# Tuning an antibody against an AlpA family phage regulator

An arginine reaches out from a helix of the target, an AlpA family phage regulatory protein from Enterobacterales, and into a loop of the binder, an antibody Fv. The complexes described here are models, and every binding outcome is predicted from them rather than measured.

Target: MKAQNHSLSALPTTGMIRPKNLALLLGISESTIWRKVKNGTLPRPIKLSERVSAFDAIEINHWLVECRGETL

Starting antibody: VH: QVQLQQSGPELVRPGASVKMSCKASGYTFTSYFIHWVKQRPGQALEWIGMINPKSGDTTLNQKFRGKATLNVDKSSNTAYMQLSSLTSEDSAVYYCARVDDDSDYWGQGTTLTVSS VL: DIQMTQSPASLSASVGETVTITCRASENISDILTWYQQKQGKSPQLLVYNADYLAEGVPSRFSGSGSGTQFSLKINSLQPEDFGGYFCQHMGPDIDTFGGGTKLEVK

Backbone model:
């Protein structure tokens, strides 16, 4: 394991982020990701196939700006 | 404090429709989805669906398509569920709920009895 | 669709005993598993979220465990108020799925 895994965990600015990876990048559990999706406080993921969902990185970055209270 | 207050018990005839309500208070109504759940006596819970109060968009369990219709009235902070073409299988307690990260808030339930 | 199989369906136990209730998912669901308690005639109450985190106000004699496909709820040293219904839930990308439930009755 690299000594600086948090500094290597950069949130993508474009493309798709799988739920497990988003959980890791945000420092929360995968269950918390889905609770936020189900309560409406996290943007809904895109269903890429029957068993694969992923988040749009642009939408997630906008969401993070809102969580910090910054103007988009 | 977050509260979900549901409408009172309903006794209806087969073939009719019923509309029940879930009035929210203690938080910003449009910020959280409202979920609806069915429980027949002595049986497991079944998820009916959820509604985004801000947009009105719904997600329904396929089992309840054509049976349940979800709506909101933003001005009164109230979510509604209509059940149509009622049969005895629709006799149940129906709950509305709001999910949070580490907590849930449930209404007290609305008992529906469909009687011939 | 993901199926949740809960066992046992009913369980008799005495005050002071330790009991374990299980849920099995039909496929890997990571830690996306919630436990509820429901007393007769009442709304469900959250016990455990994220598979093993106790909700606020839940006594420490309750514990959740598991990941992937097998999950357990353990109640150490049962108290009279612990008798009632218990069920698990998975919050899936499309629908939520509940386990069939366990009725915990006094022996």
């Amino acid at each position: 394991m690299k000594a600086q895994n948090h500094s290597l965990s950069a949130l993508p600015t474009t493309g798709m982020i799988r739920p497990k990876n988003l959980a890791l990048l945000l420092g929360i559990s995968e269950s918390t990701i889905w609770r936020k999706v189900k309560n409406g406080t996290l943007p809904r993921p895109i269903k890429l196939s029957e068993r694969v969902s992923a988040f749009d990185a642009i939408e997630i970055n906008h969401w993070l700006v809102e969580c910090r209270g910054e103007t988009l | 404090q977050v509260q979900l207050q549901q409408s009172g018990p309903e006794l209806v005839r087969p073939g009719a429709s019923v509309k029940m309500s879930c009035k929210a208070s203690g938080y910003t109504f449009t910020s959280y989805f409202i979920h609806w759940v069915k429980q027949r006596p002595g049986q497991a819970l079944e998820w009916i669906g959820m509604i985004n109060p801000k947009s009105g968009d719904t997600t329904l369990n396929q089992k309840f398509r054509g049976k349940a219709t979800l709506n909101v009235d933003k001005s009164s902070n109230t979510a509604y569920m209509q059940l149509s073409s009622l049969t005895s299988e629709d006799s149940a307690v129906y709950y509305c709920a709001r999910v949070d990260d580490d907590s849930d808030y449930w209404g007290q339930g609305t008992t529906l009895t469909v009687s011939s | 669709d993901i199926q949740m199989t809960q066992s046992p369906a009913s369980l008799s136990a005495s005050v002071g005993e330790t009991v374990t209730i299980t849920c099995r998912a039909s496929e890997n669901i990571s830690d996306i598993l919630t436990w509820y308690q429901q007393k007769q005639g009442k709304s469900p109450q959250l016990l455990v979220y994220n598979a093993d985190y106790l909700a606020e106000g839940v006594p420490s004699r309750f514990s959740g465990s598991g990941s992937g496909t097998q999950f357990s709820l353990k109640i150490n040293s049962l108290q009279p108020e612990d008798f009632g219904g218990y069920f698990c839930q998975h919050m899936g990308p499309d629908i939520d799925t509940f386990g069939g439930g366990t009725k915990l009755e006094v022996k």

Antibody residues are marked HC (heavy chain) or LC (light chain), and unmarked residues belong to the target. Numbering runs sequentially along each chain.

The arginine is R35. It hydrogen bonds to the backbone of CDR-H3 and forms a salt bridge with HC D104. Nearby, K38 sits between the antibody's chains, and W34 rests against LC I32 and LC P93. Each mutant builds on the working design, the best sequence so far.

## HC M50→D, HC D100→S, LC N50→D and LC M91→D

What does more negative charge do around R35 and K38?

Prediction: Computed binding drops sharply, and the starting design stays. HC M50 lay against K38, LC M91 against R35 and K38, and LC N50 hydrogen bonded to S29, S31 and T32. The mutant cannot be placed reliably. Burying aspartates may cost more than charge attraction repays, though no single mutation can be blamed.

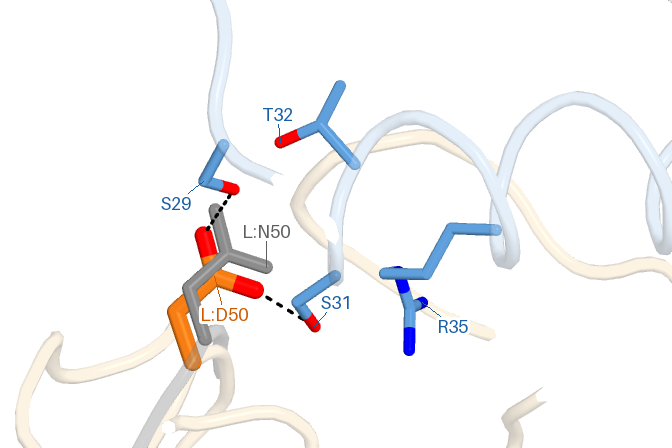
LC N50→D near S29, S31, T32 and R35, with the old side chain gray, the new one orange and target residues blue. Dashes in these pictures mark polar contacts in a single prediction; only those that persist from model to model count as bonds in the text.

## LC P93→R

How does arginine compare with proline beside W34?

Prediction: The mutation is predicted to be neutral and is not kept. The CDR-L3 arginine still touches W34 and adds hydrogen bonds to S53 and the E50 backbone. It also lies against positively charged K47, where repulsion may cancel those gains.

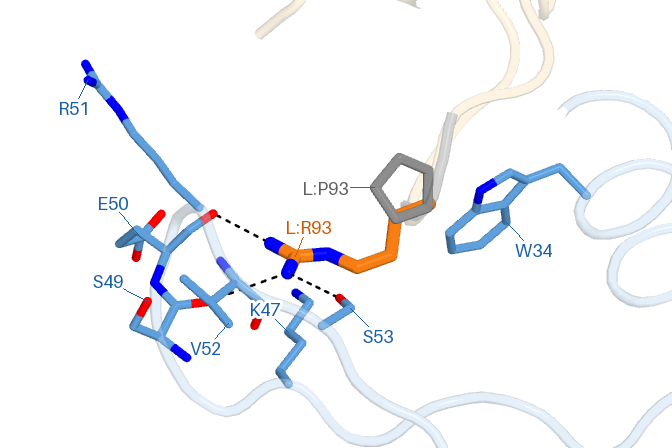
LC P93→R with W34, K47, E50 and S53.

## HC V99→L, LC S30→F, LC D94→N and LC I95→V

What happens when CDR-H3, CDR-L1 and CDR-L3 change together?

Prediction: By the model, this mutant is far less likely to bind, so it is dropped. HC V99 fitted against R35 and N39, LC S30 hydrogen bonded to E30, and LC D94 paired with K47. Added bulk and lost charge are plausible causes, but there is no dependable structure to check.

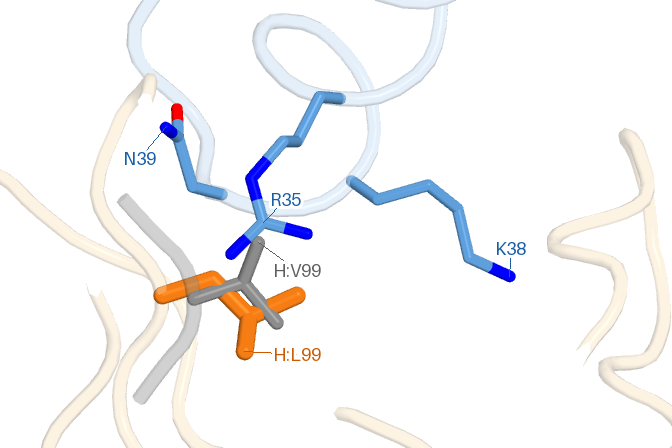
HC V99→L with R35, K38 and N39.

## LC E27→Y

Does R51 prefer an acidic or an aromatic neighbor?

Prediction: Computed binding goes up, and LC Y27 joins the working design. The CDR-L1 glutamate's salt bridge gives way to tyrosine packing against R51. Aromatic rings suit arginine's flat guanidinium group, which may be worth more here than a charge pair competing with water. The gain comes despite LC D1 now sitting near the like-charged E50.

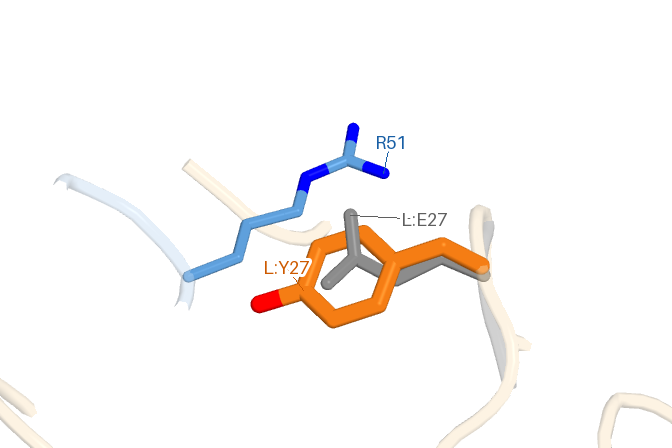
LC E27→Y with R51.

## HC D101→Q, HC S103→R, LC I32→Y and LC D96→N

What if two acids become amides while two other side chains grow?

Prediction: The set is predicted to be strongly deleterious and is discarded. HC D101 formed a salt bridge with K36, as did LC D96 with K38, and amides cannot supply that charge. Tyrosine might also crowd W34, but the mutant's placement is too uncertain to tell.

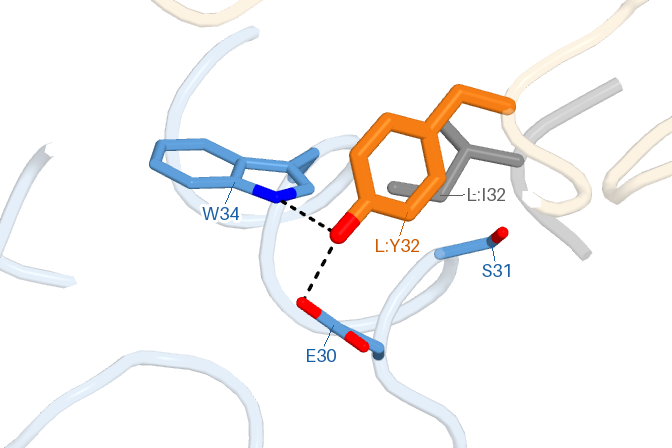
LC I32→Y with E30, S31 and W34.

## HC D101→V, LC D31→P, LC I32→F and LC Y53→S

How does the target helix respond to more hydrophobic partners?

Prediction: Modeled binding falls steeply, leaving the working design unchanged. HC V101 keeps the backbone hydrogen bond to R35 and touches T32, but loses the K36 salt bridge. LC P31 gives up hydrogen bonds to S29 and S31, and LC F32 loses touch with S31. Elsewhere, HC M50 leaves K38, HC V99 leaves R35, and LC S30 stops bonding to E30, suggesting a broadly loosened interface.

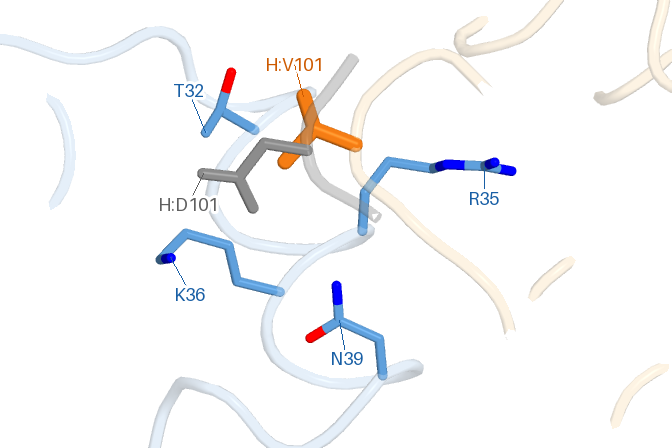
HC D101→V with T32, R35, K36 and N39.

## LC I32→V

Does one carbon matter at this CDR-L1 position?

Prediction: Computed binding holds steady, and isoleucine stays. Valine reaches E30, S31 and W34 just as isoleucine does, so the extra carbon appears dispensable.

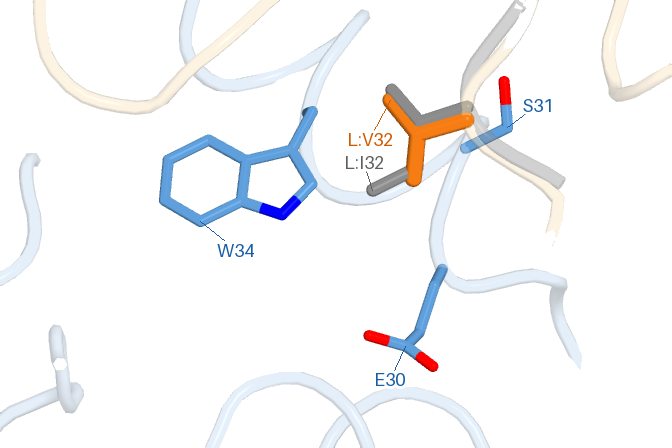
LC I32→V with E30, S31 and W34.

## HC F33→V, LC Y27→P, LC S30→P and LC Y49→S

What follows from removing three aromatic rings and putting prolines in CDR-L1?

Prediction: Binding becomes much less likely in the model, and none of these mutations is kept. HC F33 lay across N39 and G40, LC Y27 against R51, and LC S30 bonded to E30. No trustworthy complex emerges, perhaps because packing is lost and the prolines distort their loop.

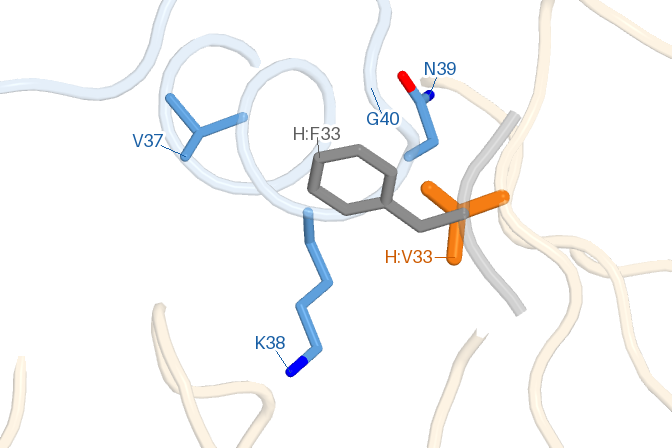
HC F33→V with V37, K38, N39 and G40.

## LC Y53→K

What does lysine do at a CDR-L2 position outside the contact surface?

Prediction: The mutation is predicted to be beneficial, and the working design takes on LC K53. Neither tyrosine nor lysine touches the target consistently, so the contacts do not explain the gain.

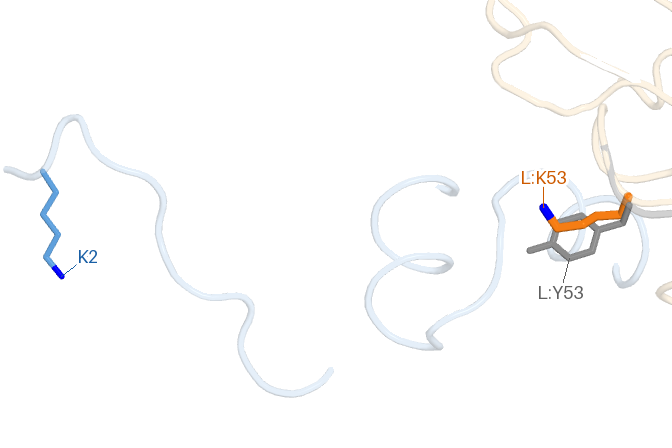
LC Y53→K with the target's K2.

## LC I32→V alongside LC K53

Does valine behave differently in this background?

Prediction: Once again it is computed to be neutral and is not adopted. Contacts with E30, S31 and W34 persist, suggesting that either branched side chain fills the space.

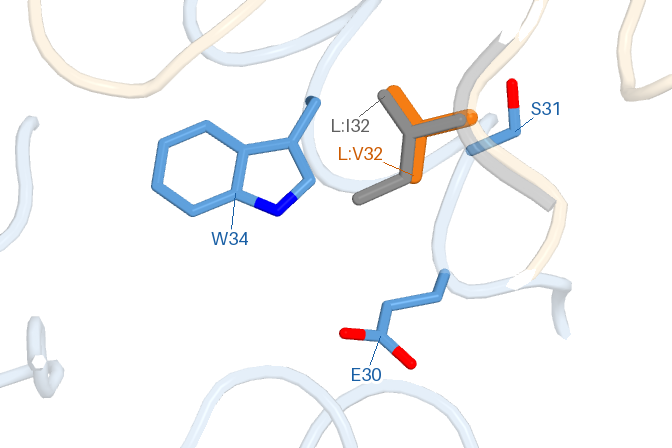
LC I32→V beside E30, S31 and W34.

## HC T28→S, HC S31→Q, HC F33→T and LC D94→Y

What if CDR-H1 loses a ring while CDR-L3 gains one?

Prediction: Computed binding goes far down, and the mutant is set aside. HC T33 retains the N39 contacts and adds a hydrogen bond to the K38 backbone, but no longer covers G40. LC Y94 still touches K47 and bonds to S53, but forfeits the salt bridge, while LC M91 slips off K38. The new hydrogen bonds apparently cannot replace the lost packing and charge pairing.

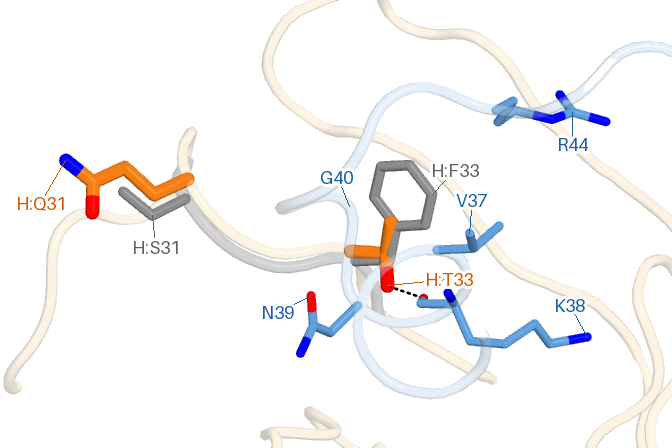
HC F33→T and HC S31→Q with K38, N39 and G40.

## LC D31→K, LC I32→V, LC Y49→L and LC I95→A

How does a charge reversal combine with three smaller side chains?

Prediction: The model finds this mutant more likely to bind, and all four mutations enter the working design. In the framework, LC L49 packs against R35, which the tyrosine only grazed. HC F33 gains contact with K38, and HC D101 with T32.

There are losses too. LC K31 merely brushes S31, without the aspartate's hydrogen bonds, LC V32 leaves S31, and LC A95 makes no lasting contact. LC N50 now rests against S29 but stops bonding to it and to T32. Better packing around R35 and K38 may outweigh all this. Only the valine has been tried alone, with no predicted effect, so the credit belongs to the set.

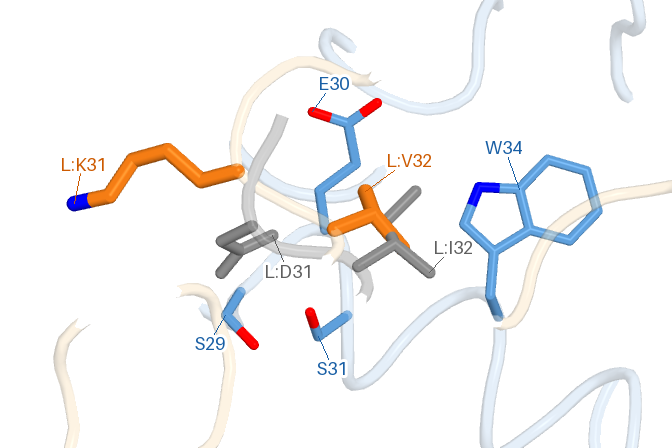
LC I32→V and LC D31→K with S29, E30, S31 and W34.

## LC L49→M

What does a longer, more flexible side chain do beside R35?

Prediction: Modeled binding is about level, so leucine remains. Methionine keeps the R35 contact and also reaches S31, a gain that the cost of ordering its flexible chain may offset.

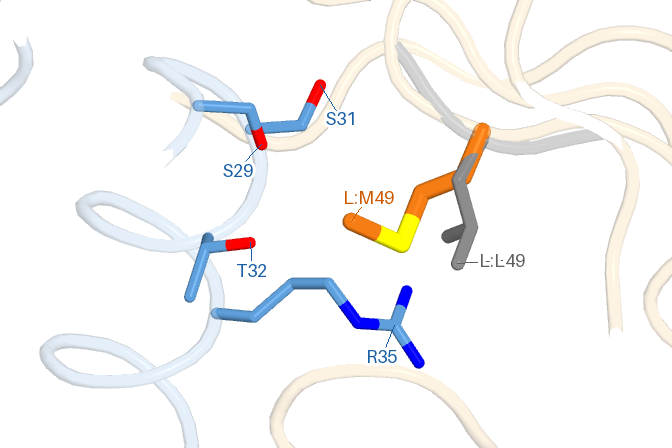
LC L49→M with S29, S31, T32 and R35.

## HC D101→S, HC D104→I, LC N50→F and LC P93→K

What happens when CDR-H3 sheds two acids and the light chain adds bulk?

Prediction: A large loss of binding is predicted, and the mutations are rejected. They remove the salt-bridge partners of K36 and R35, along with the LC N50 amide that bonds to S31. The model cannot settle on a binding geometry, so these losses remain suspected causes.

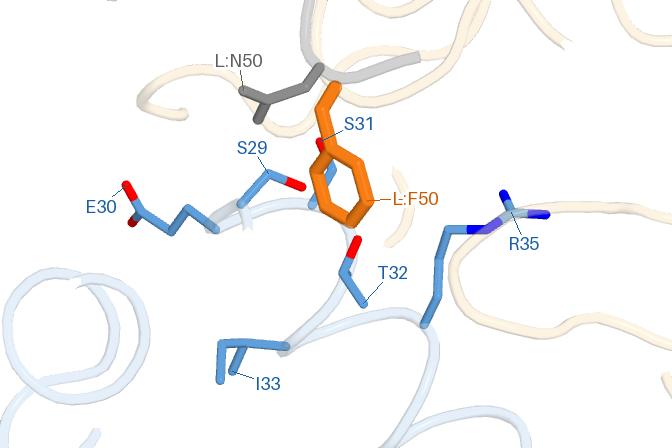
LC N50→F, overlaid on the working design's pose, with S29, S31, T32 and R35.

## LC S30→A

How much does the hydrogen bond to E30 contribute?

Prediction: The mutant is about equally likely to bind, by the model, and serine is retained. Alanine lacks the hydroxyl and only skims E30. The bond seems to add little, perhaps because water can replace it.

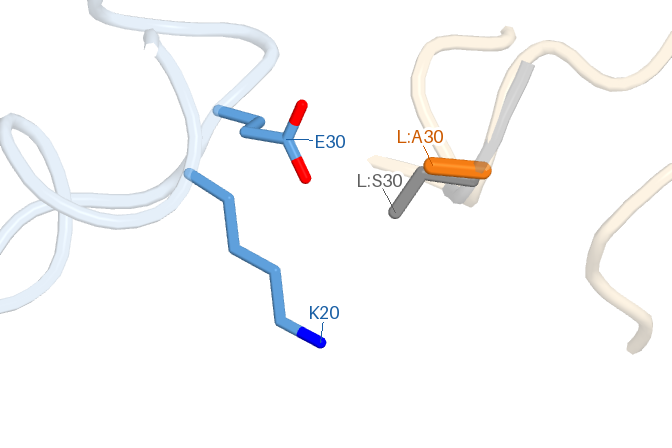
LC S30→A with K20 and E30.

## HC S103→R

What does an arginine do next to the target's own R35?

Prediction: The change comes out neutral in the model and is not carried forward. This position bonds to R35 through its backbone, which arginine preserves. That suggests the earlier set containing this mutation suffered from its other members, or from their combination.

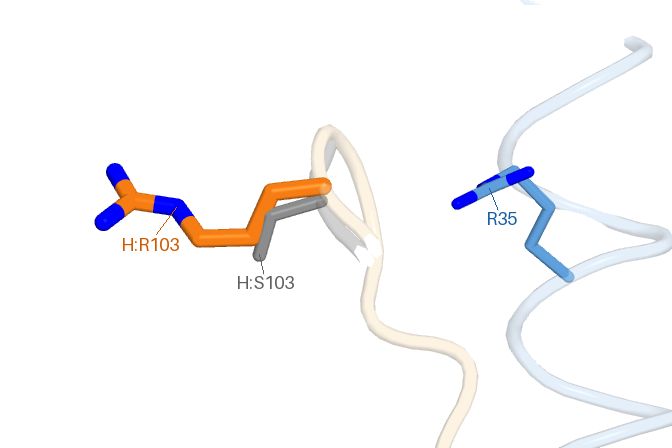
HC S103→R with R35.

## LC G92→W

What happens when the smallest residue becomes the largest?

Prediction: Computed binding goes down, and glycine stays. Tryptophan keeps the backbone hydrogen bond to K38 and reaches R51. Its neighbors change partners: LC P93 meets P45, and LC D94 gains a salt bridge with R44 but loses its backbone bond to K38. The bulk may pull CDR-L3 out of its preferred fit.

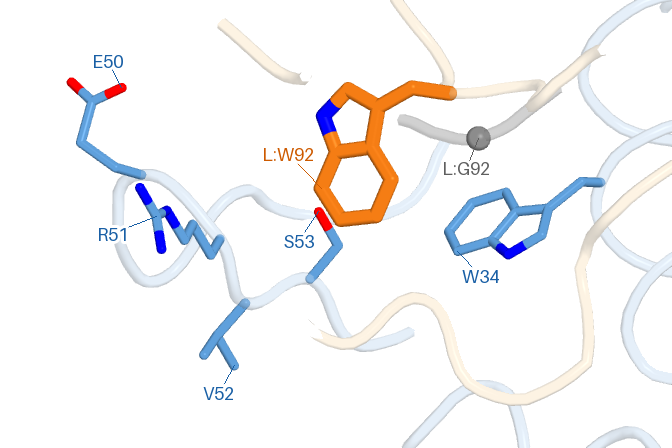
LC G92→W with W34, E50, R51 and S53.

## The final design

The best design carries LC E27→Y, LC D31→K, LC I32→V, LC Y49→L, LC Y53→K and LC I95→A, with the heavy chain unchanged. It is predicted to be far more likely to bind than the start, and its interface is modeled with confidence.

Final antibody: VH: QVQLQQSGPELVRPGASVKMSCKASGYTFTSYFIHWVKQRPGQALEWIGMINPKSGDTTLNQKFRGKATLNVDKSSNTAYMQLSSLTSEDSAVYYCARVDDDSDYWGQGTTLTVSS VL: DIQMTQSPASLSASVGETVTITCRASYNISKVLTWYQQKQGKSPQLLVLNADKLAEGVPSRFSGSGSGTQFSLKINSLQPEDFGGYFCQHMGPDADTFGGGTKLEVK

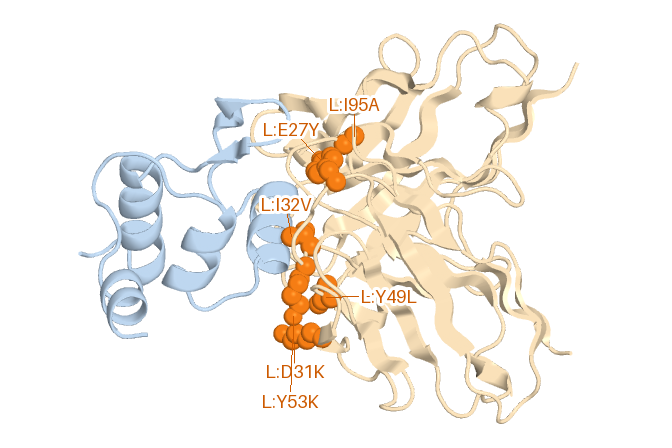
The final complex, with the target pale blue, the antibody pale orange and the mutated side chains as orange spheres.

## What this target wants

The predictions favor keeping acids opposite the target's basic core: HC D104 for R35, HC D101 for K36, LC D96 for K38 and LC D94 for K47. They also favor nonpolar packing around R35 and K38 from HC M50, HC V99, LC L49 and LC M91, an aromatic HC F33 over N39 and G40, and a polar LC N50 at S31. Most of these positions changed only in groups, so their individual importance is inferred.

Single mutations give clearer guidance. The model prefers tyrosine to glutamate at LC 27, facing R51, and glycine to tryptophan at LC 92. It accepts isoleucine or valine at LC 32 against W34, leucine or methionine at LC 49, alanine at LC 30, and arginine at HC 103 or LC 93. Lysine at LC 53 is favored without a visible reason.

The predictions argue against stripping the core acids, exchanging packing residues for small or charged ones, and crowding CDR-L3. Extra contacts alone do not ensure better computed binding, especially when they disturb the hold on R35 and K38.